Client: The target is a bacterial polymerase beta nucleotidyltransferase domain-containing protein: MTCKLSINEKNMIKKRIKDILSSEEEVQKIVVFGSFLESDMPNDIDIAVFQNSSNDYLPLSMKYRRLLRGLLPTIPYDIVPIHFYAKGSFLEHIKTGDIIFER

The starting antibody Fv is: VH: QVQLVQSGAEVKKPGASVKVSCKGSGYTFTDFFIHWVRQAPGQRLEWIGEIFPGDSSTKYNQKFKGRVTLTVDISASTAYMELSSLRSEDTAVYYCARELLIGNQFVFAVIWGQGTLVTVSS VL: DVVMTQSPLSLPVTPGEPASISCRSSQSFSDGVFVYLINWYLQKPGQSPQLLIYGVSNRFSGVPDRFSGSGSGTDFTLKISRVEAEDVGVYYCMQDIESPATFGQGTKVEIK

A model of the two together, with the target as the first chain:
């Protein structure tokens, strides 16, 4: 499932993600990464949400997916809630991403 | 079956408070927002606010700022809406509603409670 | 707040005839990248609202194919190709793009 996106369209998507998720008190940093940054026909929108709540992964994932229910339906998104102090090799992939919000 | 069952009708005087309950069943209560919507007689539906039971985070329509409080009791799978400083114009049917995941997208207010009539009169 | 304005507010129909309900938003939602979160609900007499159409044009499960939705920008339409007696009630459009979510005034569809 792919869709051709202009730079302006990508910027509007990033702004919408920032505006919606940054209003949640636990959210500390938001990073968009993966093919969305590098391709004009990305397969999906990968979103890392660094947060400091005590909630479990699945409820947070459901909450953020629900809050973003307005993104273009032709491009699925994958939301990864990450505890602010998390460590692991997955974070190296996120380091090359675009930080769209940081408190 | 996913269901939302609300508490019964209430008659209140101006200045009082009312607390309406909404019990969810047939799903994981903590995974979905509960919305509250009201309808005064002959009027449009009006969104009051929402609560995410997983962390009790809330958002409110500015019209109700300071008068409405949304809470949940996870152990009872029940959401509550409390409206204070009641006025005659708060007479309405109050609904709780839940979104539904269709495909990979949440759709607003698909599952509705039966409604709770709150009458505010002297 | 985004104001949703419905037209007509009252719509008497003869069974078997088409019906069309207009809903206009005070703000444009079209920018090419976001879905229109425009829903249509039917509230039958004495009942809670029920979803008919979500995302402008998607029929909810169990909704007859005589119901269809369309629109973009600020203008959205619900059509009933052939009205049946069970279709009486008040129809509401609703936007869930900008907080707070807002509903139109309602269109009362009744058999004449």
């Amino acid at each position: 499932m792919t869709c051709k996106l202009s730079i302006n369209e990508k910027n509007m998507i990033k702004k919408r993600i920032k505006d919606i998720l940054s209003s949640e008190e636990e959210v500390q940093k938001i990073v968009v990464f993966g093919s969305f940054l590098e391709s004009d026909m990305p397969n999906d929108i990968d979103i890392a949400v660094f947060q400091n709540s005590s909630n479990d992964y699945l409820p947070l994932s459901m909450k953020y997916r629900r809050l973003l229910r307005g993104l273009l339906p032709t491009i699925p998104y994958d939301i990864v809630p990450i505890h602010f102090y998390a460590k692991g090799s997955f974070l190296e992939h996120i380091k090359t991403g675009d930080i769209i919000f940081e408190r | 079956q996913v269901q939302l069952v609300q508490s019964g009708a209430e008659v209140k005087k101006p200045g009082a408070s009312v607390k309406v309950s909404c019990k969810g069943s047939g799903y994981t209560f903590t995974d979905f927002f509960i919305h509250w919507v009201r309808q005064a007689p002959g009027q449009r539906l009006e969104w009051i606010g929402e609560i995410f039971p997983g962390d009790s985070s809330t958002k409110y329509n500015q019209k109700f700022k300071g008068r409405v409080t949304l809470t949940v009791d996870i152990s009872a799978s029940t959401a509550y809406m409390e409206l204070s400083s009641l006025r005659s114009e708060d007479t309405a049917v109050y609904y709780c509603a839940r979104e539904l995941l269709i495909g990979n997208q949440f759709v607003f207010a698909v599952i509705w409670g039966q409604g709770t009539l709150v009458t505010v009169s002297s | 707040d985004v104001v949703m304005t419905q037209s007509p507010l009252s719509l008497p129909v003869t069974p078997g005839e088409p019906a069309s309900i207009s809903c206009r938003s005070s703000q444009s939602f079209s920018d090419g990248v976001f879905v229109y979160l425009i829903n249509w609900y039917l509230q039958k007499p004495g009942q809670s609202p029920q979803l008919l159409i979500y995302g402008v044009s998607n029929r909810f499960s169990g909704v007859p194919d005589r119901f269809s939705g369309s629109g973009s920008g600020t203008d959205f339409t619900l059509k009933i190709s052939r009205v049946e007696a069970e279709d009486v009630g008040v129809y509401y459009c609703m936007q869930d793009i900008e907080s707070p979510a807002t509903f139109g005034q309602g269109t009362k569809v009744e058999i004449k």

Consultant: All structures and binding outcomes here are computed predictions, not measurements.

Client: Numbering sequentially along each chain, with H: for heavy, L: for light and no prefix for the target, does H:Phe52Tyr improve, impair or maintain binding?

Consultant: It likely impairs it. In CDR-H2, H:Phe52 rests against Pro59 and Lys63. The added hydroxyl may fit poorly there, but the variant's pose is too uncertain to tell.

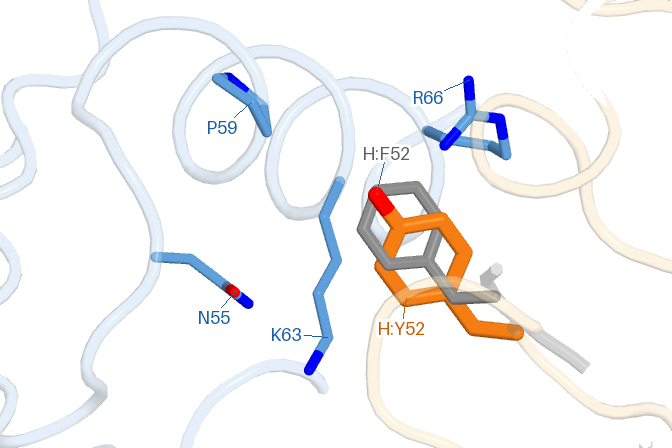
H:Phe52Tyr near Pro59 and Lys63, with the old side chain gray, the new one orange and target residues blue. These views use one predicted model apiece and draw its polar contacts as dashes; the discussion ignores those that don't recur across predictions.

Client: Is the interaction likely to be reinforced by H:Phe33Gln?

Consultant: No, likely undermined. This CDR-H1 ring lies against Lys63, Arg66 and Leu67. Glutamine cannot be placed reliably, though it presumably covers their nonpolar parts less well.

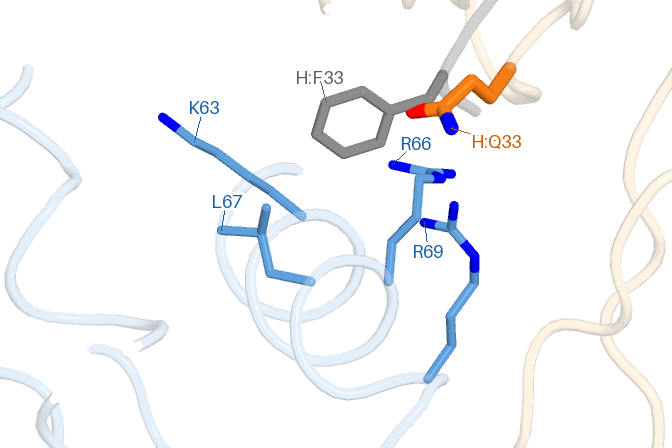
H:Phe33Gln beside Lys63, Arg66 and Leu67.

Client: Say we introduce L:Ile97Thr. Gain, loss or no real change?

Consultant: A predicted gain, so this becomes the template for subsequent mutations. Both CDR-L3 residues hydrogen-bond to Arg16 through their backbone, leaving the benefit unexplained by contacts.

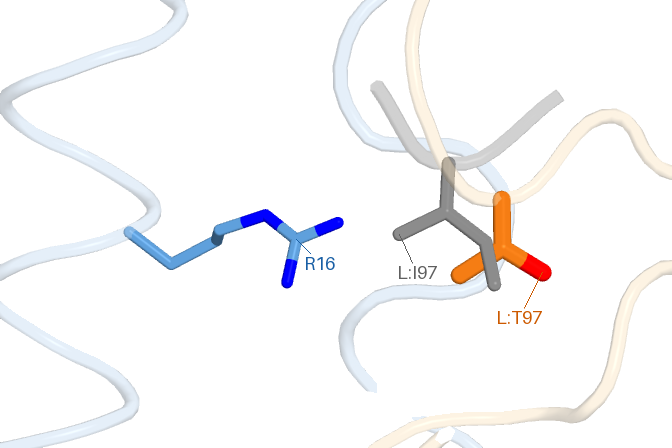
L:Ile97Thr beside Arg16.

Client: Estimate whether H:Gly54Asn improves, impairs or maintains binding.

Consultant: It likely impairs it. This CDR-H2 position gains contact with Pro59 but loses its backbone hydrogen bond to Asn55. Glycine may permit a loop shape that the bond requires.

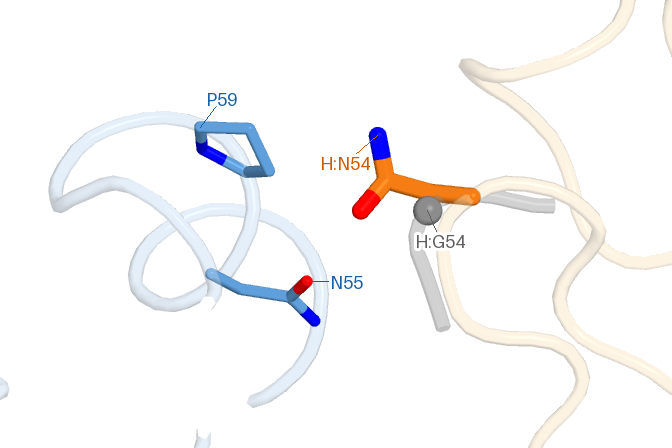
H:Gly54Asn with Asn55 and Pro59.

Client: Would L:Val35Leu reinforce the interaction?

Consultant: No, it is likely left as is. Either CDR-L1 residue touches Gly70 and Pro73 and forms a backbone-to-backbone hydrogen bond with Gly70. The extra carbon seems to add nothing, and valine stays.

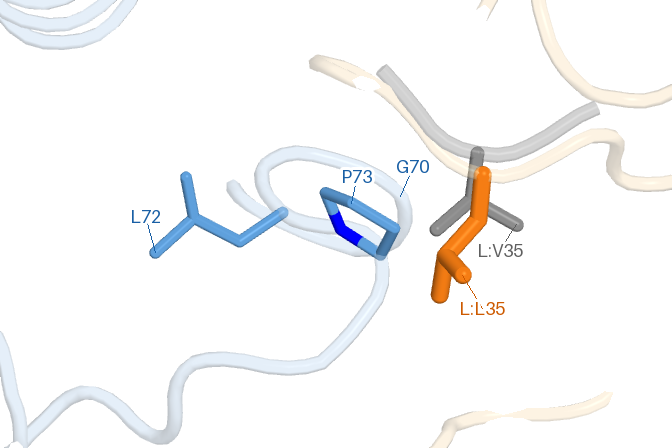
L:Val35Leu with Gly70 and Pro73.

Client: Suppose we put in H:Phe108Arg. Gain, loss or neither?

Consultant: A large predicted loss. This CDR-H3 phenylalanine only grazes Arg66, and the variant has no dependable pose. The ring may support the loop, or the new positive charge may repel Arg66.

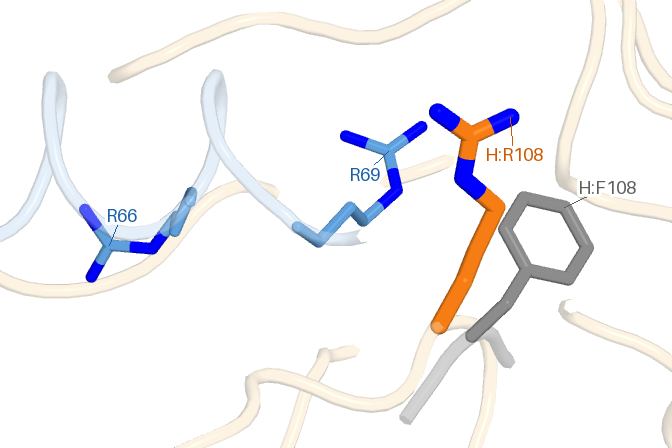
H:Phe108Arg near Arg66 and Arg69.

Client: What is your estimate for H:Ser57Gly?

Consultant: It likely impairs binding. The CDR-H2 serine hydrogen-bonds to Lys63, whereas glycine makes no lasting contact. Losing that bond apparently outweighs a new contact between L:Phe34 and Gly70.

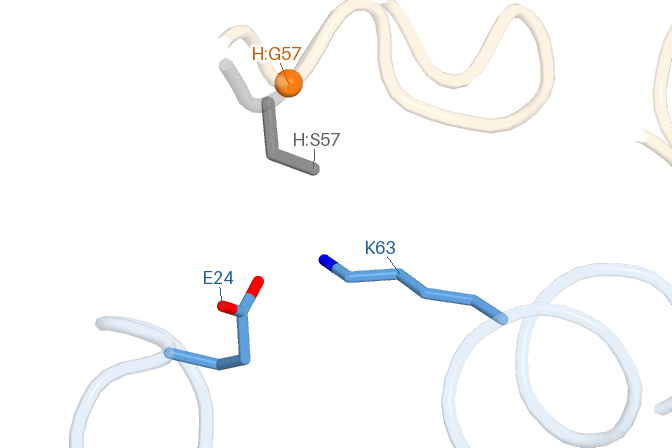
H:Ser57Gly near Glu24 and Lys63.

Client: Is H:Glu99Asp likely to reinforce the interaction?

Consultant: Yes, likely by a wide margin, and it enters the template. Both acids contact Arg66 and form a salt bridge with it, while H:Asn104 gains a backbone hydrogen bond to Arg65. The shorter side chain may let CDR-H3 settle more favorably while preserving the charge pair.

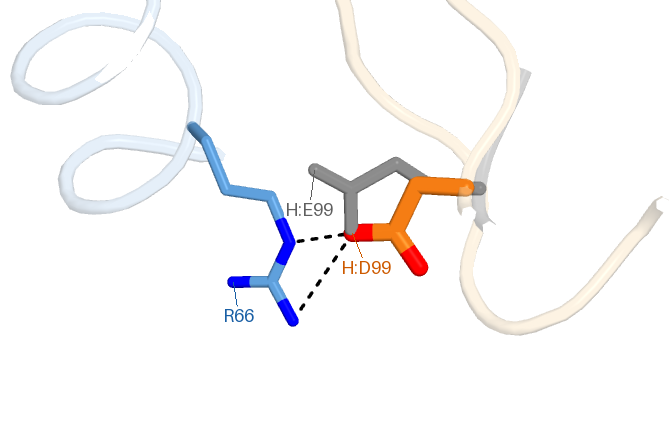
H:Glu99Asp beside Arg66.

Client: Say we combine H:Glu50Tyr + H:Phe52Leu + L:Gly32Ser. Gain, loss or no real change?

Consultant: A large predicted loss. H:Tyr50 gives up the salt bridge to Arg66 and merely brushes Leu67, while H:Leu52 keeps Lys63 but loses Pro59. The H:Phe33 contact with Leu67 and the H:Gly54 bond to Asn55 also disappear. New bonds from L:Ser32 to Glu9 and L:Asp96 to Arg66 apparently cannot compensate, though no mutation can be blamed individually.

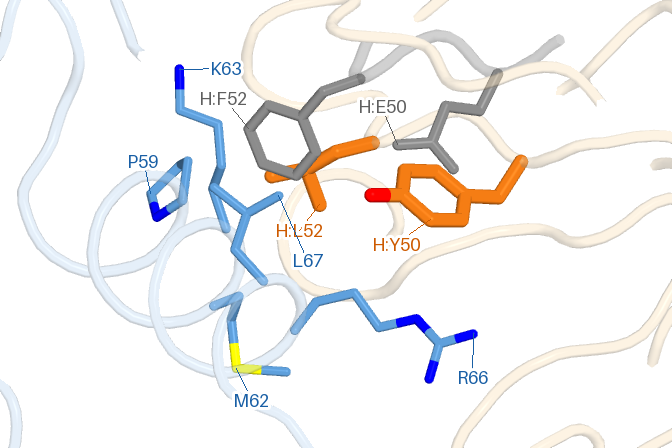
H:Glu50Tyr + H:Phe52Leu with Pro59, Lys63, Arg66 and Leu67.

Client: Does H:Asp55Tyr improve, impair or maintain binding?

Consultant: It likely impairs it severely. The CDR-H2 aspartate forms a salt bridge with Lys63, despite sitting near the like-charged Glu26. Tyrosine touches Asn55, Leu60 and Lys63, but the bridge and the H:Gly54 bond to Asn55 vanish. Those polar links seem worth more than broader packing.

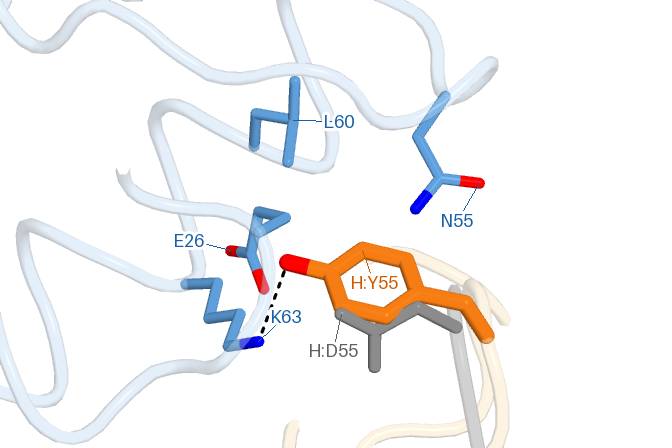
H:Asp55Tyr with Glu26, Asn55, Leu60 and Lys63.

Client: Would the interaction be reinforced by H:His35Glu?

Consultant: No, likely greatly undermined, even though this CDR-H1 position trades a hydrogen bond to Arg66 for a salt bridge. H:Glu50 and H:Asp99 already pair with that arginine, so another acid may crowd negative charges together.

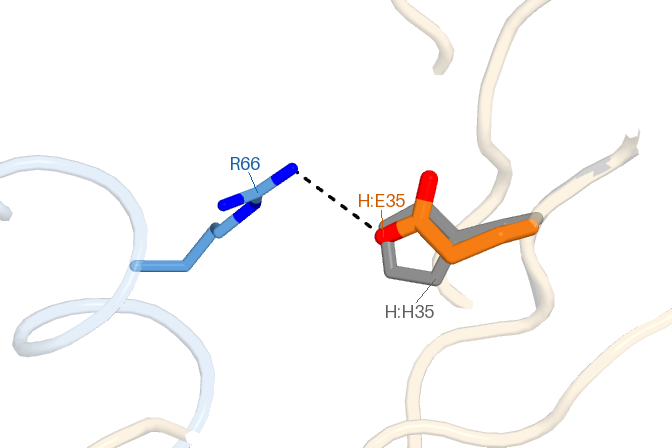
H:His35Glu beside Arg66, with the old binder overlaid on the new pose.

Client: Take H:Ser57Asp + H:Phe106Trp + L:Val33Leu. Gain, loss or neither?

Consultant: A large predicted loss. H:Asp57 replaces the hydrogen bond to Lys63 with a salt bridge but approaches negatively charged Glu24. H:Trp106 keeps its predecessor's partners, and L:Leu33 keeps Glu9 while exchanging Ile13 for Met12 and Leu72. L:Asp96 gains a bridge to Arg66, but H:Phe33 loses Leu67, and H:His35 and H:Gly54 lose their hydrogen bonds. Together the mutations may shift the fit.

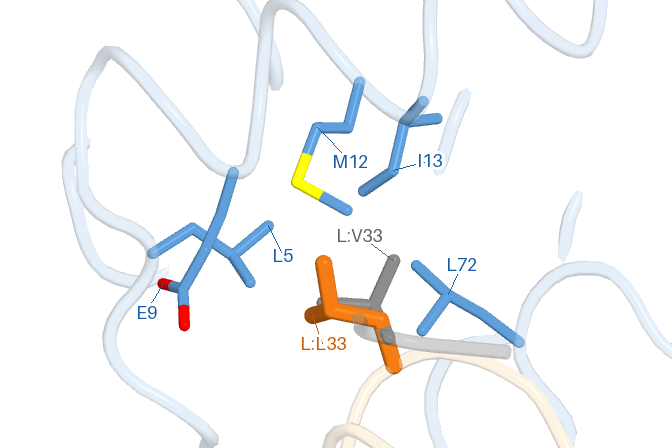
L:Val33Leu with Glu9, Met12, Ile13 and Leu72.

Client: How do you estimate H:Phe106Trp alone?

Consultant: It likely impairs binding, though less than that combination. The larger CDR-H3 ring keeps Met62, Arg65 and Arg66 and adds Arg69, while L:Glu98 gains a salt bridge to Arg16. However, H:Asn104 loses its backbone bond to Arg65, suggesting that the bulk disturbs the loop.

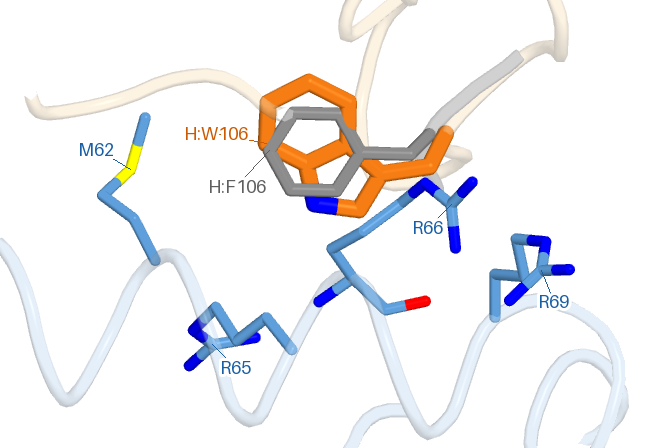
H:Phe106Trp with Met62, Arg65, Arg66 and Arg69.

Client: Does H:Asp31Leu + H:Phe106Met + L:Thr97Asn reinforce the interaction?

Consultant: No, it likely stays about the same, and the template is unchanged. In CDR-H1, H:Leu31 extends aspartate's contact with Leu58 to Pro59 and Met62. H:Met106 keeps Met62 and Arg66 but loses Arg65. L:Asn97 skims Arg69 as well as Arg16, and Arg66 swaps its bond with H:His35 for a bridge to L:Asp96. Gains and losses may cancel.

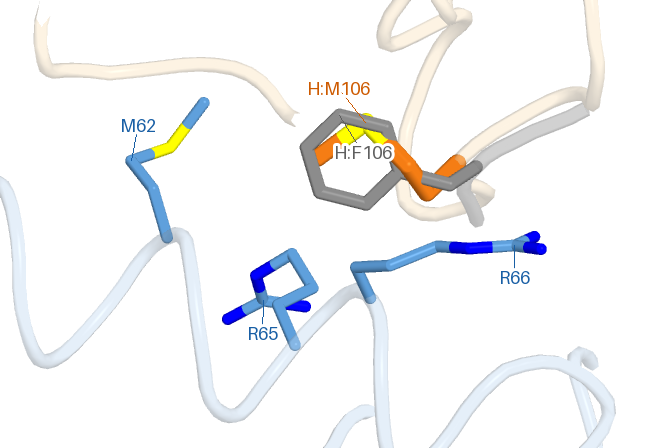
H:Phe106Met with Met62, Arg65 and Arg66.

Client: Say we engineer in H:Asp31Leu + L:Tyr36Glu + L:Thr97Asn. Gain, loss or no real change?

Consultant: A predicted gain, and all three join the template. H:Leu31 again reaches Leu58, Pro59 and Met62, a nonpolar patch that should suit leucine better than aspartate. Neither L:Tyr36 nor L:Glu36 steadily touches the target, and L:Asn97 drops threonine's faint contact with Arg16. Leucine is a plausible contributor, but the trial does not isolate it.

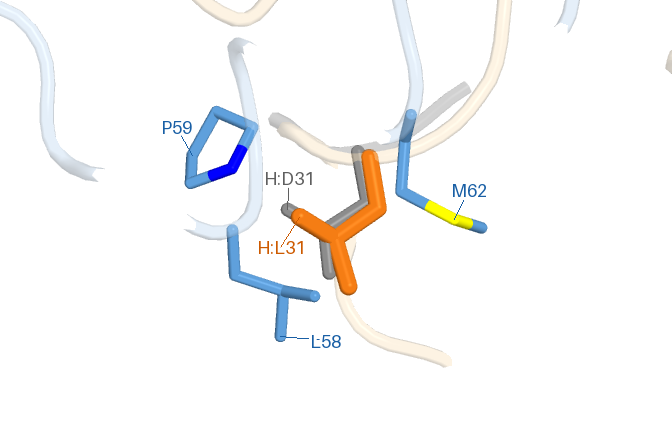
H:Asp31Leu with Leu58, Pro59 and Met62.

Client: Would H:Leu31Met + H:Asp55Arg + L:Asp96Tyr improve, impair or maintain binding?

Consultant: It likely impairs it sharply. H:Met31 covers the same patch, but H:Arg55 abandons the Lys63 salt bridge and touches Ser53. L:Tyr96 stays against Arg69, with a backbone hydrogen bond replacing the salt bridge, and H:Asn104 loses its bond to Arg65. The lost charge pairs probably matter, although their effects cannot be separated.

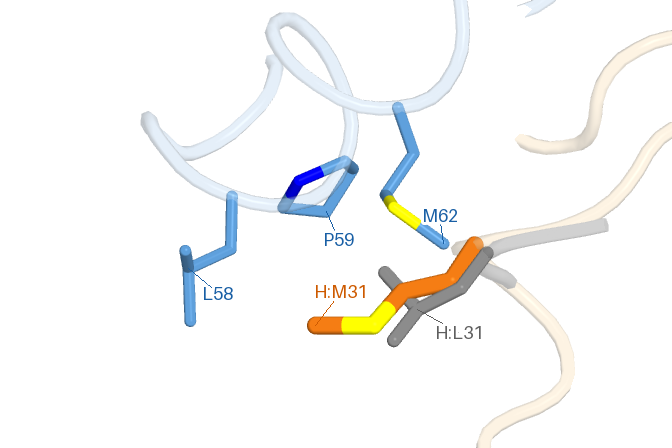
H:Leu31Met with Leu58, Pro59 and Met62.

Client: Which design ranks highest overall?

Consultant: The one carrying H:Asp31Leu + H:Glu99Asp + L:Tyr36Glu + L:Ile97Asn, which has a confidently modelled interface and is predicted to bind far better than the start: VH: QVQLVQSGAEVKKPGASVKVSCKGSGYTFTLFFIHWVRQAPGQRLEWIGEIFPGDSSTKYNQKFKGRVTLTVDISASTAYMELSSLRSEDTAVYYCARDLLIGNQFVFAVIWGQGTLVTVSS VL: DVVMTQSPLSLPVTPGEPASISCRSSQSFSDGVFVELINWYLQKPGQSPQLLIYGVSNRFSGVPDRFSGSGSGTDFTLKISRVEAEDVGVYYCMQDNESPATFGQGTKVEIK

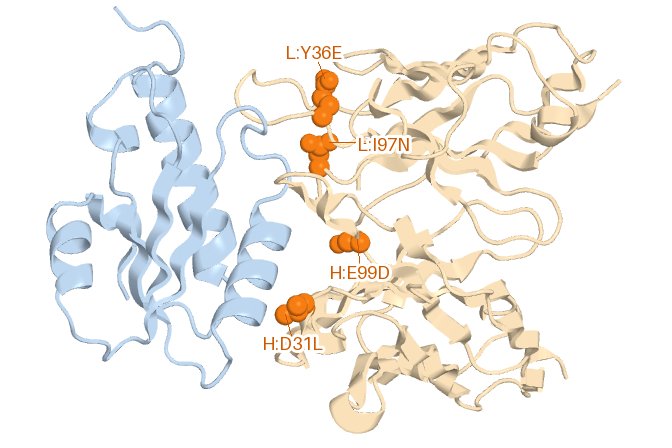
The final complex, with the target pale blue, the binder pale orange and side chains that differ from the start as orange spheres.

Client: What does this target want from a binder?

Consultant: The predictions favor acids facing its basic helix: H:Glu50 and the short H:Asp99 at Arg66, H:Asp55 at Lys63, and L:Asp96 at Arg69. Around these they favor nonpolar packing from H:Leu31, H:Phe33, H:Phe52 and H:Phe106, plus hydrogen bonds from H:His35, H:Gly54 and H:Asn104. CDR-L1 holds the Gly70 to Pro73 loop through backbone bonds and hydrophobic side chains, with leucine tolerated in place of L:Val35.

They disfavor removing those salt bridges, putting glutamate at H:His35, enlarging H:Gly54 or the rings of H:Phe52 and H:Phe106, trimming H:Ser57 to glycine, and making H:Phe33 or H:Phe108 polar or charged. Extra contacts seem to help most when the existing hydrogen bonds and charge pairs survive.